# Shaping a Minibinder Interface on GreA

GreA is a bacterial transcription elongation factor that helps backtracked RNA polymerase resume transcription. The site considered here spanned a helical surface and a neighboring region of strands and loops, with nonpolar side chains lying among charged ones.

The target sequence was: MANNNDVILTQEGKTKLEEELHYLETEKREEIGERIRVAREFGDISENSEYDDAKNEQAFLESRIAEINSILANAQIVDSPKKSNKVHIGSTVTLMDLATQKERVFTIVGGAEADAANGKISNESPLGRAVLGHKKDEEISYEGPTGRTMKFKLVKVGV

The starting binder, a three-helix protein of 63 residues, was: SSELEDRRRLYNIQFDAMLDRFRKTGKGGLRILEFLERVREEDEELYRELKREFKEAIRERAQ

Predicted starting complex, target first:
Amino acid sequence: MANNNDVILTQEGKTKLEEELHYLETEKREEIGERIRVAREFGDISENSEYDDAKNEQAFLESRIAEINSILANAQIVDSPKKSNKVHIGSTVTLMDLATQKERVFTIVGGAEADAANGKISNESPLGRAVLGHKKDEEISYEGPTGRTMKFKLVKVGV
Amino acid sequence: SSELEDRRRLYNIQFDAMLDRFRKTGKGGLRILEFLERVREEDEELYRELKREFKEAIRERAQ
């Protein structure tokens, strides 16, 4: 049985995963399959970088499909996150980077929904762990990937 | 400029989080590829650096 932090979804989250799954199983799989077929027609597969790239992407595609199916089979569907004054999974946080004075917005999610490139930060990541449980106007810090301390002011907590 | 450096700072933070997850679990490779395409549109040099790091991580996991 999956634990609550890893497989809790809102209905909106479930719908989004189902839409992604459909796209991956139909359009994306066909696209990658065609790239592989074309790359094989043009000679030495062991020296063909397009073939290597397409095969890697195929492996990642199938891994993502399997991951989504596992999430959907094991997830507990809960109501949409409610607004809270403390950061929890489901919160949207606005952080002011104290080094640059730039504000950045992230949504804190469970690992199953992590997508750092689109601002969805896992609760298990260094940044996610640093913000959980904090309130507006608190400062947070964590050690970044290069060993630097990252410092932020939590300027807003929402959903 | 300082805005370019700030954007690279954000990209490196995002990439390192995704790469950390990929190295530990093997998950998220498709998202890394999508992210790298965004980086390429704005910063070809950074794209090449990050792609090289990702390819090395793929090789490490295959061993």

All structures and effects on binding were computed predictions, and none was measured. Each variant was built on the best design so far, called the parent sequence. Mutations always refer to the binder, and residues of GreA are marked as the target's.

## Helices 2 and 3 against the helical surface

The first variant was Leu33→Arg + Lys51→Tyr. Leu33, in helix 2, lay against target Glu57 and Phe60, while Lys51, in helix 3, formed a salt bridge with target Asp53. According to the prediction, the pair likely had little effect on binding, and the parent sequence was retained. Arg33 paired with target Glu57 but left Phe60 and approached the like charge of target Arg35, while Tyr51 only grazed target Asp53. Gains and losses may have cancelled.

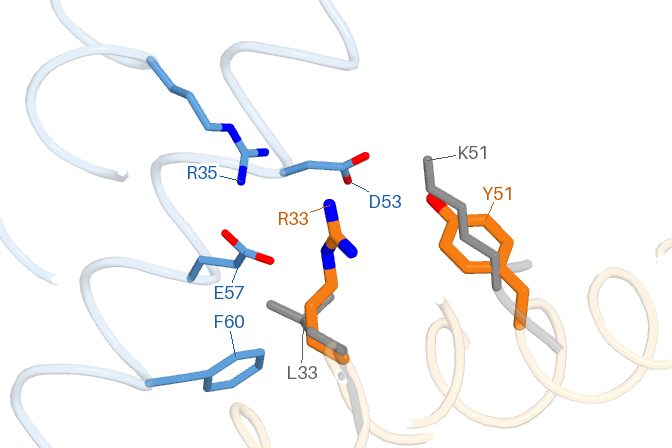
Leu33→Arg + Lys51→Tyr, with old side chains in gray, new ones in orange, and target Arg35, Asp53, Glu57 and Phe60 in blue. In every panel, a dashed line is a polar contact in that particular model; only those that persist from model to model count as bonds in the text.

Lys55→Tyr + Ile58→Met altered helix 3, where Lys55 scarcely reached target Asp53 and Ile58 rested on target Phe60. Set against the parent sequence, this variant came out ahead in predicted affinity, and both mutations were carried forward. Tyr55 hydrogen-bonded to target Asp53, and the longer, flexible Met58 covered target Asn56 as well as Phe60. Either could have helped, as could new polar contacts from helix 1.

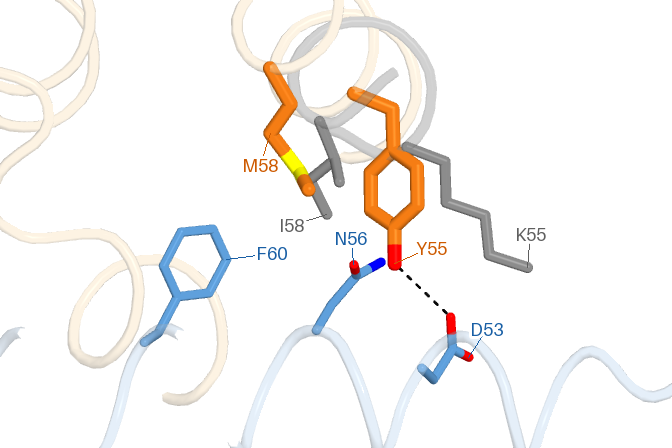
Lys55→Tyr + Ile58→Met beside target Asp53, Asn56 and Phe60.

## Charged contacts on helices 1 and 2

In Arg9→Lys + Leu33→Ile, the original helix 1 arginine formed a salt bridge with target Asp97 and touched target Ala99; the leucine contacted target Glu57 and Phe60. Once both mutations were in the sequence, affinity was predicted to be lower. Ile33 kept the same partners. Lys9 kept the bridge but lost target Ala99, and binder Asp6 lost its bridge to target Arg104, suggesting that the cost arose in helix 1.

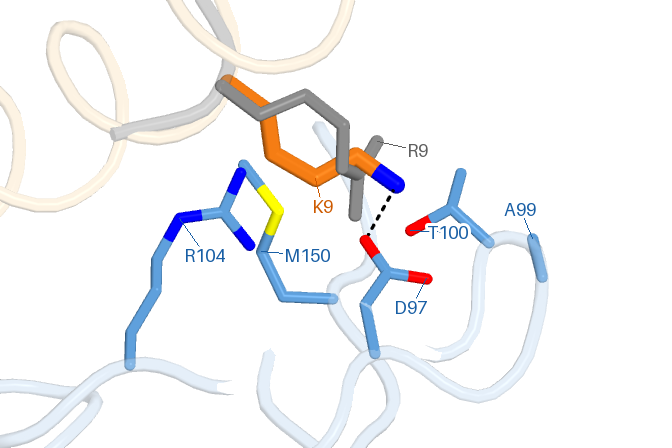
Arg9→Lys among target Asp97, Ala99 and Arg104.

Arg9→Glu + Asn12→Glu reversed the charge facing target Asp97 and replaced an asparagine hydrogen-bonded to target Arg148. With both in place, modelled binding was far weaker than for the parent sequence. Glu9 and Glu12 paired with target Arg104 and Arg148, respectively, but binder Asp6 and Asp16 lost their bridges to those same arginines. The new acids apparently displaced existing partners while adding repulsion between Glu9 and target Asp97.

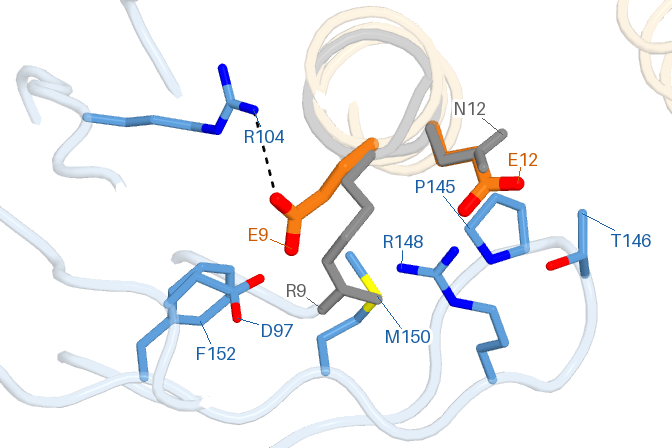
Arg9→Glu + Asn12→Glu near target Asp97, Arg104 and Arg148.

Arg31→Gln removed a helix 2 charge that bridged to target Glu20 and Asp115 and lay close to target Arg64. By the model's account, the mutation likely enhanced binding, and it joined the parent sequence. Gln31 only brushed target Arg64 and Ala114. Relief from repulsion between the arginines may have outweighed the lost salt bridges, which often contribute little when exposed to water.

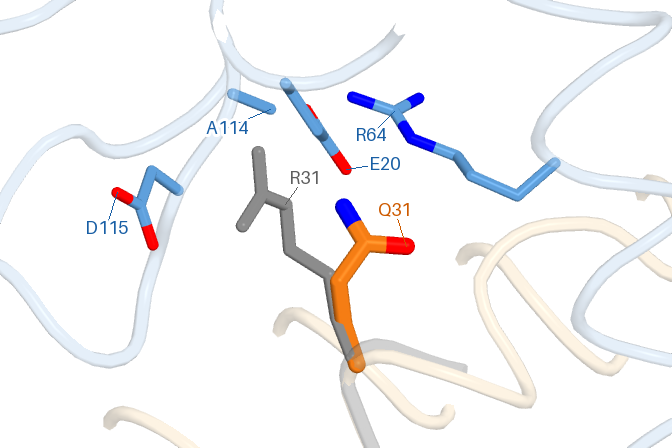
Arg31→Gln with target Glu20, Arg64, Ala114 and Asp115.

## The target's strands and contacts farther afield

Ile13→Thr + Leu33→Met changed two nonpolar contacts: Ile13 sat against target Phe106, Met150 and Phe152, and Leu33 against target Glu57 and Phe60. The variant's computed affinity fell behind that of the parent sequence. Met33 added a contact with target Asp53, but Thr13 retained only target Phe106. A smaller side chain bearing a hydroxyl probably suited this hydrophobic patch less well, although the two mutations were not separated.

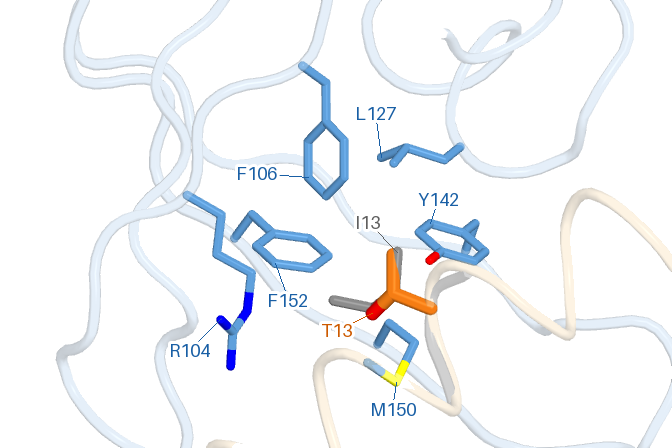
Ile13→Thr facing target Phe106, Met150 and Phe152.

Arg9→Lys was then made alone, again replacing the arginine that lay on target Asp97 and Ala99. With lysine in the sequence, the expected affinity was lower. The salt bridge survived, but close packing against both residues did not. Charge alone thus seemed insufficient, and arginine's longer reach and flat guanidinium group probably mattered too.

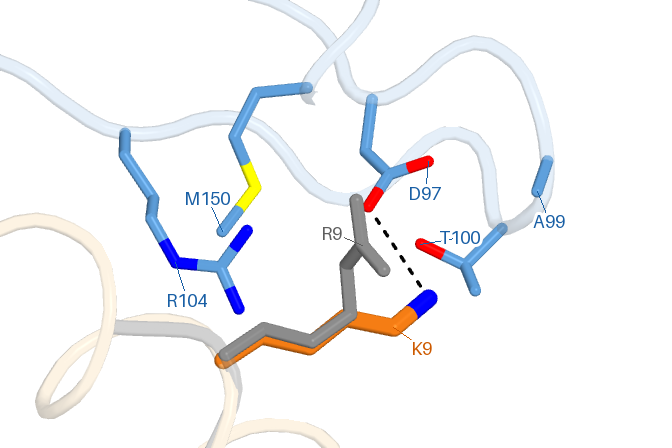
Arg9→Lys beside target Asp97, Ala99 and Met150.

Gln31→Trp + Glu53→Gln replaced a glutamine in light contact with target Arg64 and Ala114, and a helix 3 glutamate resting on target Thr146. With this pair in place, predicted binding was much weaker. Trp31 settled against target Glu20, while Gln53 largely withdrew from target Thr146. Binder Leu30 and Phe35 lost contact with target Arg64 and Ala117, respectively, so the bulky indole may have disturbed the seating of helix 2.

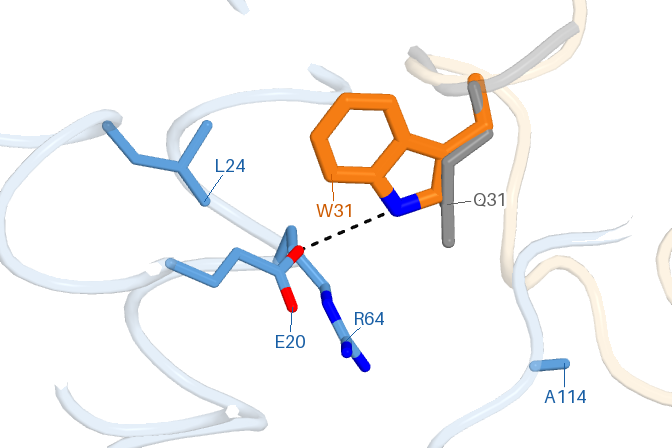
Gln31→Trp near target Glu20, Leu24 and Arg64.

In Leu10→Ala + Arg21→Glu, the old leucine covered target Arg104 and Phe106, and the old arginine paired with target Glu67, close to target Arg64. The calculation indicated that these mutations likely diminished binding greatly. Ala10 hardly reached target Arg104, and Glu21 had no stable partner. Lost nonpolar packing and a lost salt bridge were both plausible causes.

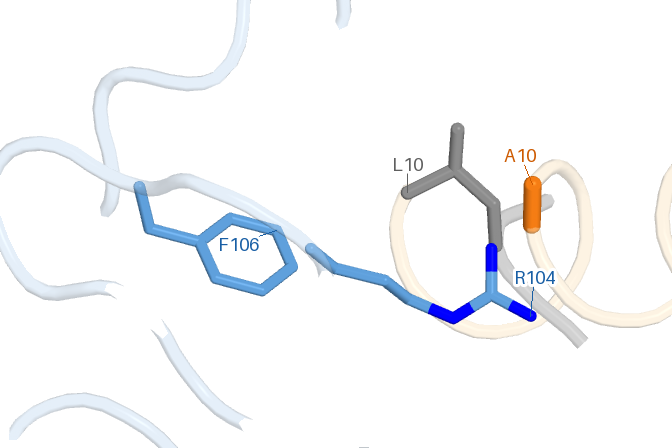
Leu10→Ala opposite target Arg104 and Phe106.

Asp6→Glu + Asn12→Glu lengthened an aspartate that touched target Lys102 and held target Arg104 through a salt bridge and a backbone hydrogen bond. Asn12 lay against target Arg148. In predicted affinity, the variant trailed the parent sequence. Glu6 kept the hydrogen bond but lost the bridge, and Glu12 touched target Arg148 without forming one. The extra methylene at position 6 may have misplaced the carboxylate.

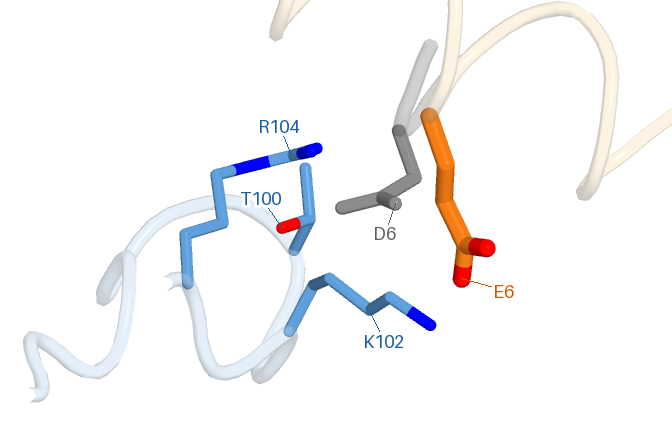
Asp6→Glu with target Thr100, Lys102 and Arg104.

## The target's loops and the adjoining helices

Gln14→Phe replaced a helix 1 residue that lay on target Ala116 and Ala117 and hydrogen-bonded to the backbone of both. Once phenylalanine was present, computed affinity was lower. The ring contacted both alanines and target Phe106 but could not supply the hydrogen bonds. Added nonpolar contact apparently did not repay their loss.

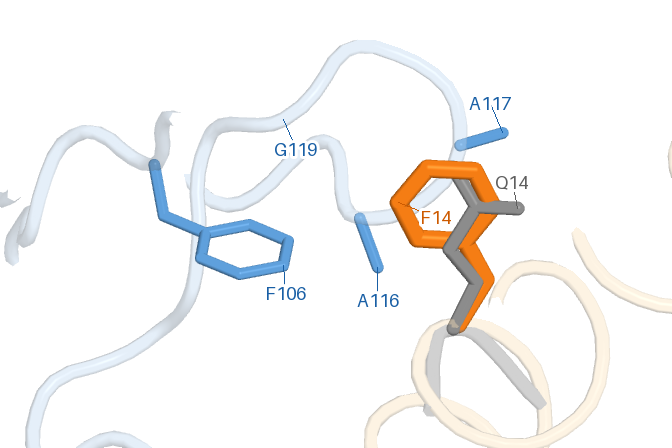
Gln14→Phe beside target Phe106, Ala116 and Ala117.

Gln14→Glu + Tyr55→Val changed the same backbone-binding glutamine, together with a tyrosine that only skimmed target Asp53 in this parent sequence. With both mutations, binding was predicted to be far weaker. Glu14 merely touched target Ala116, Val55 made no lasting contact, and binder Phe35 and Arg38 released target Ala117. Unlike an amide, a carboxylate cannot donate hydrogen bonds to backbone carbonyls, which may explain part of the decline.

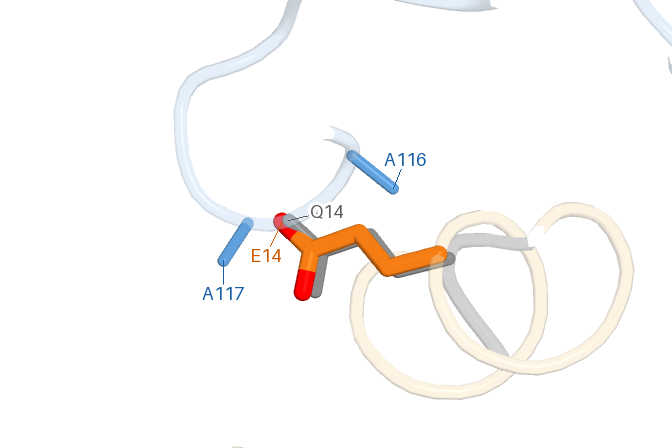
Gln14→Glu at target Ala116 and Ala117.

Leu30→Tyr + Gln31→Tyr altered adjacent helix 2 positions. Leu30 nestled among target Leu24, Glu57, Phe60, Leu61 and Arg64, whereas Gln31 made only glancing contacts. Judging from the model, the pair likely reduced binding substantially. Tyr30 exchanged target Arg64 for Lys28, and Tyr31 hydrogen-bonded to target Glu20 and Arg64. These contacts did not readily explain the decline, though two large rings may have fitted poorly.

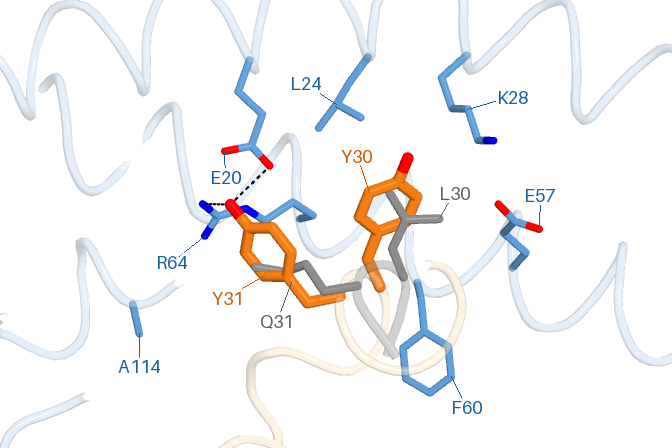
Leu30→Tyr + Gln31→Tyr among target Glu20, Leu24, Lys28, Phe60 and Arg64.

In Asp16→Gly + Lys27→Ile, the aspartate had lain along target Gly144 and Pro145 and hydrogen-bonded to target Thr146. The lysine, in a binder loop, had touched target Glu67. The variant's modelled affinity came out far behind that of the parent sequence. Ile27 kept its contact, but Gly16 made almost none, and binder Leu19 and Asp20 left target Pro145. Glycine probably removed a support for this target loop and may also have loosened helix 1.

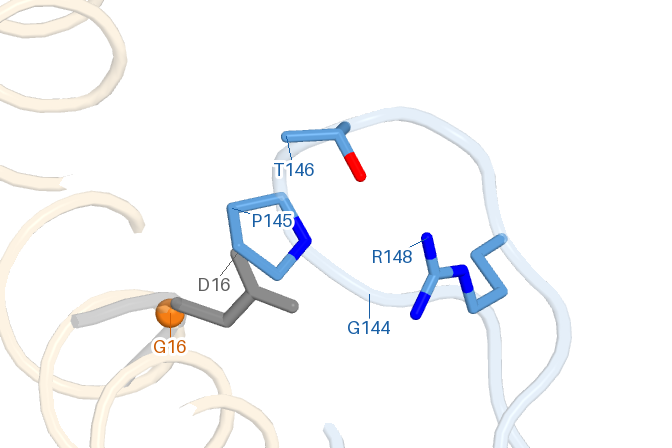
Asp16→Gly alongside target Gly144, Pro145, Thr146 and Arg148.

## Helix 1 over the aromatic patch

Asn12→Phe + Ile13→Val enlarged the residue against target Arg148 and shortened the one against target Phe106, Met150 and Phe152. Once both were introduced, predicted affinity was higher, and this variant became the parent sequence. Phe12 lay on target Arg148, while Val13 retained both target phenylalanines. Binder Arg9 reached target Met150, and binder Glu53 replaced Asp16 in hydrogen-bonding to target Thr146. An aromatic face can interact favorably with arginine, and valine preserved nonpolar character, but neither mutation could be credited alone.

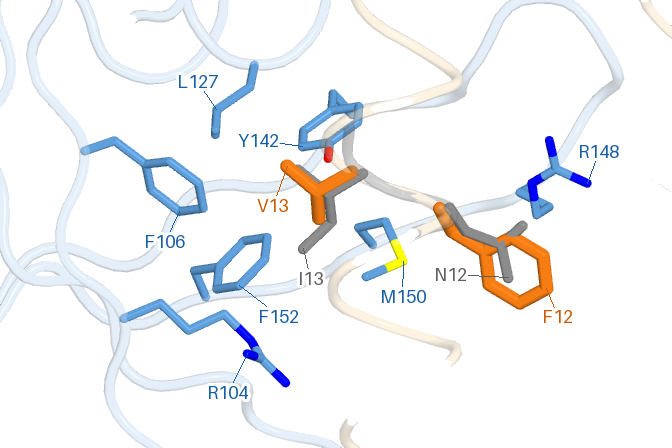
Asn12→Phe + Ile13→Val with target Phe106, Arg148, Met150 and Phe152.

Val13→Asn + Leu19→Tyr replaced the valine on target Phe106 and Phe152 and a leucine on target Pro145. With these in place, computed binding was much weaker than for the parent sequence. Tyr19 stayed on the proline, while Asn13 traded its packing for a hydrogen bond to target Tyr142. As with threonine, a polar group seemed ill suited to the patch.

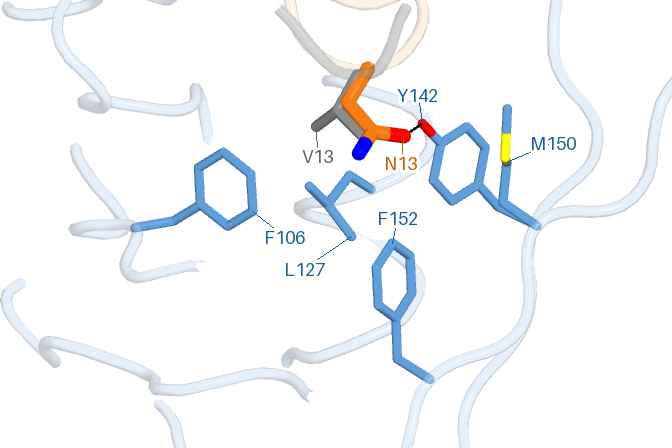
Val13→Asn near target Phe106, Tyr142 and Phe152.

Val13→Trp + Met58→His changed that valine again, along with the methionine resting on target Phe60. The prediction was that the pair likely diminished binding sharply. His58 kept its partner, and Trp13 spread onto target Asp97, Arg104 and Met150. However, binder Arg9 lost target Ala99 and Met150, and binder Leu10 lost target Phe106. Tryptophan may have gained its contacts by crowding out its neighbors.

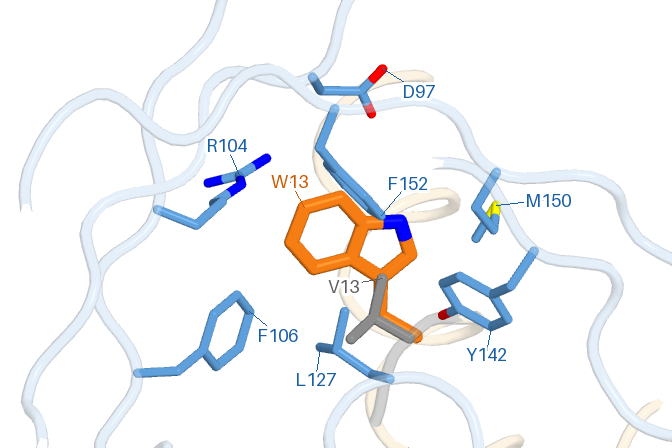
Val13→Trp among target Asp97, Arg104, Phe106, Met150 and Phe152.

Gln14→Ser + Ala17→Tyr shortened the glutamine bound to target Ala116 and Ala117 and enlarged an alanine that grazed target Ala116, Ile121, Ser125 and Pro126. Expected affinity fell well behind that of the parent sequence. Ser14 lost the backbone hydrogen bonds, Tyr17 met target Ser125, and binder Asp6 lost its polar links to target Arg104. Serine was probably too short, and tyrosine may have shifted the helix.

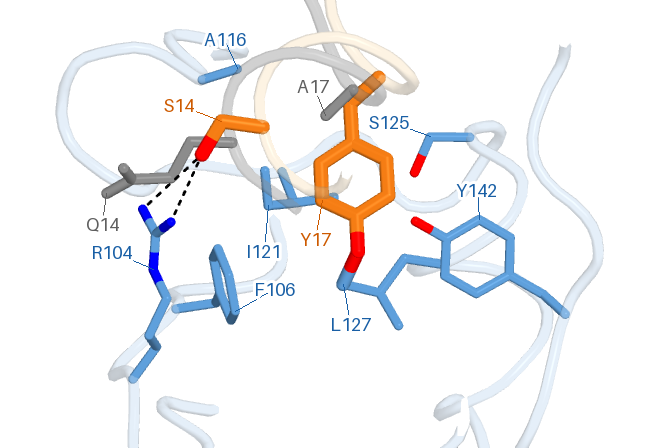
Gln14→Ser + Ala17→Tyr near target Ala116, Ile121 and Ser125.

Leu10→Trp + Lys24→Gln enlarged the leucine on target Arg104 and Phe106 and neutralized a lysine near the like charge of target Arg129. With both in the sequence, affinity was predicted to be lower. Trp10 kept the same partners and Gln24 lightly touched target Arg129, but binder Asp6 drew near target Asp97, and binder Arg9 and Gln14 lost some packing. Rearrangement around the indole may have outweighed any relief from repulsion.

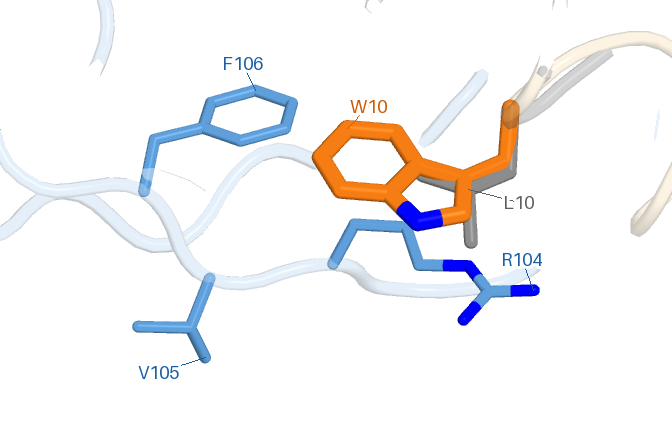
Leu10→Trp against target Arg104, Val105 and Phe106.

## The interface as a whole

The best design carried Asn12→Phe + Ile13→Val + Arg31→Gln + Lys55→Tyr + Ile58→Met and was predicted to bind far better than the starting binder.

Its sequence was: SSELEDRRRLYFVQFDAMLDRFRKTGKGGLQILEFLERVREEDEELYRELKREFYEAMRERAQ

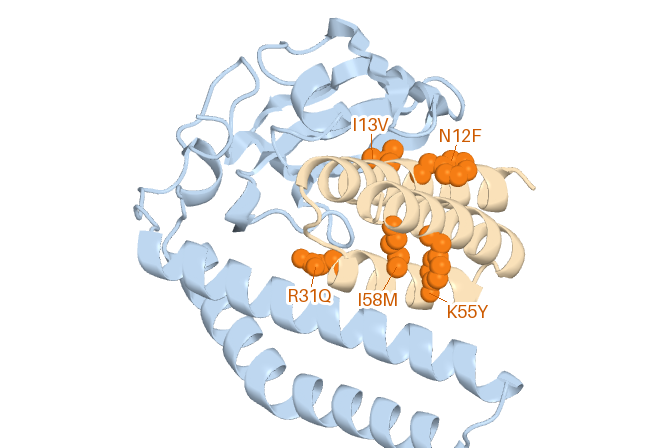
The final complex, with GreA in pale blue, the binder in pale orange, and side chains that differ from the start as orange spheres.

The predictions favored a binder that covered two hydrophobic regions with moderately sized side chains. On the strands, binder Leu10 met target Phe106, and valine or isoleucine at position 13 met target Phe106 and Phe152. On the helical surface, binder Phe22, Leu30, Leu33, Phe54 and Met58 gathered around target Phe60. Phenylalanine at 12 and tyrosine at 55 offered further contacts with target Arg148 and Asp53, although each was favored only as part of a pair.

Single mutations gave the clearest preferences: arginine over lysine at 9 beside target Asp97, glutamine over phenylalanine at 14 for the backbone of target Ala116 and Ala117, and glutamine over arginine at 31 beside target Arg64. Paired mutations also supported keeping binder Asp6, Asp16 and Arg21 opposite target Arg104, the Pro145 loop and Glu67, respectively.

With the caution that paired mutations require, the predictions argued against polar residues at 13, acids at 9, 12, 14 or 21, loss of side-chain bulk at 10 or 16, and large aromatic rings at 10, 13, 17, 30 or 31. They generally favored side chains that fitted alongside their neighbors over those that gained contacts at their neighbors' expense.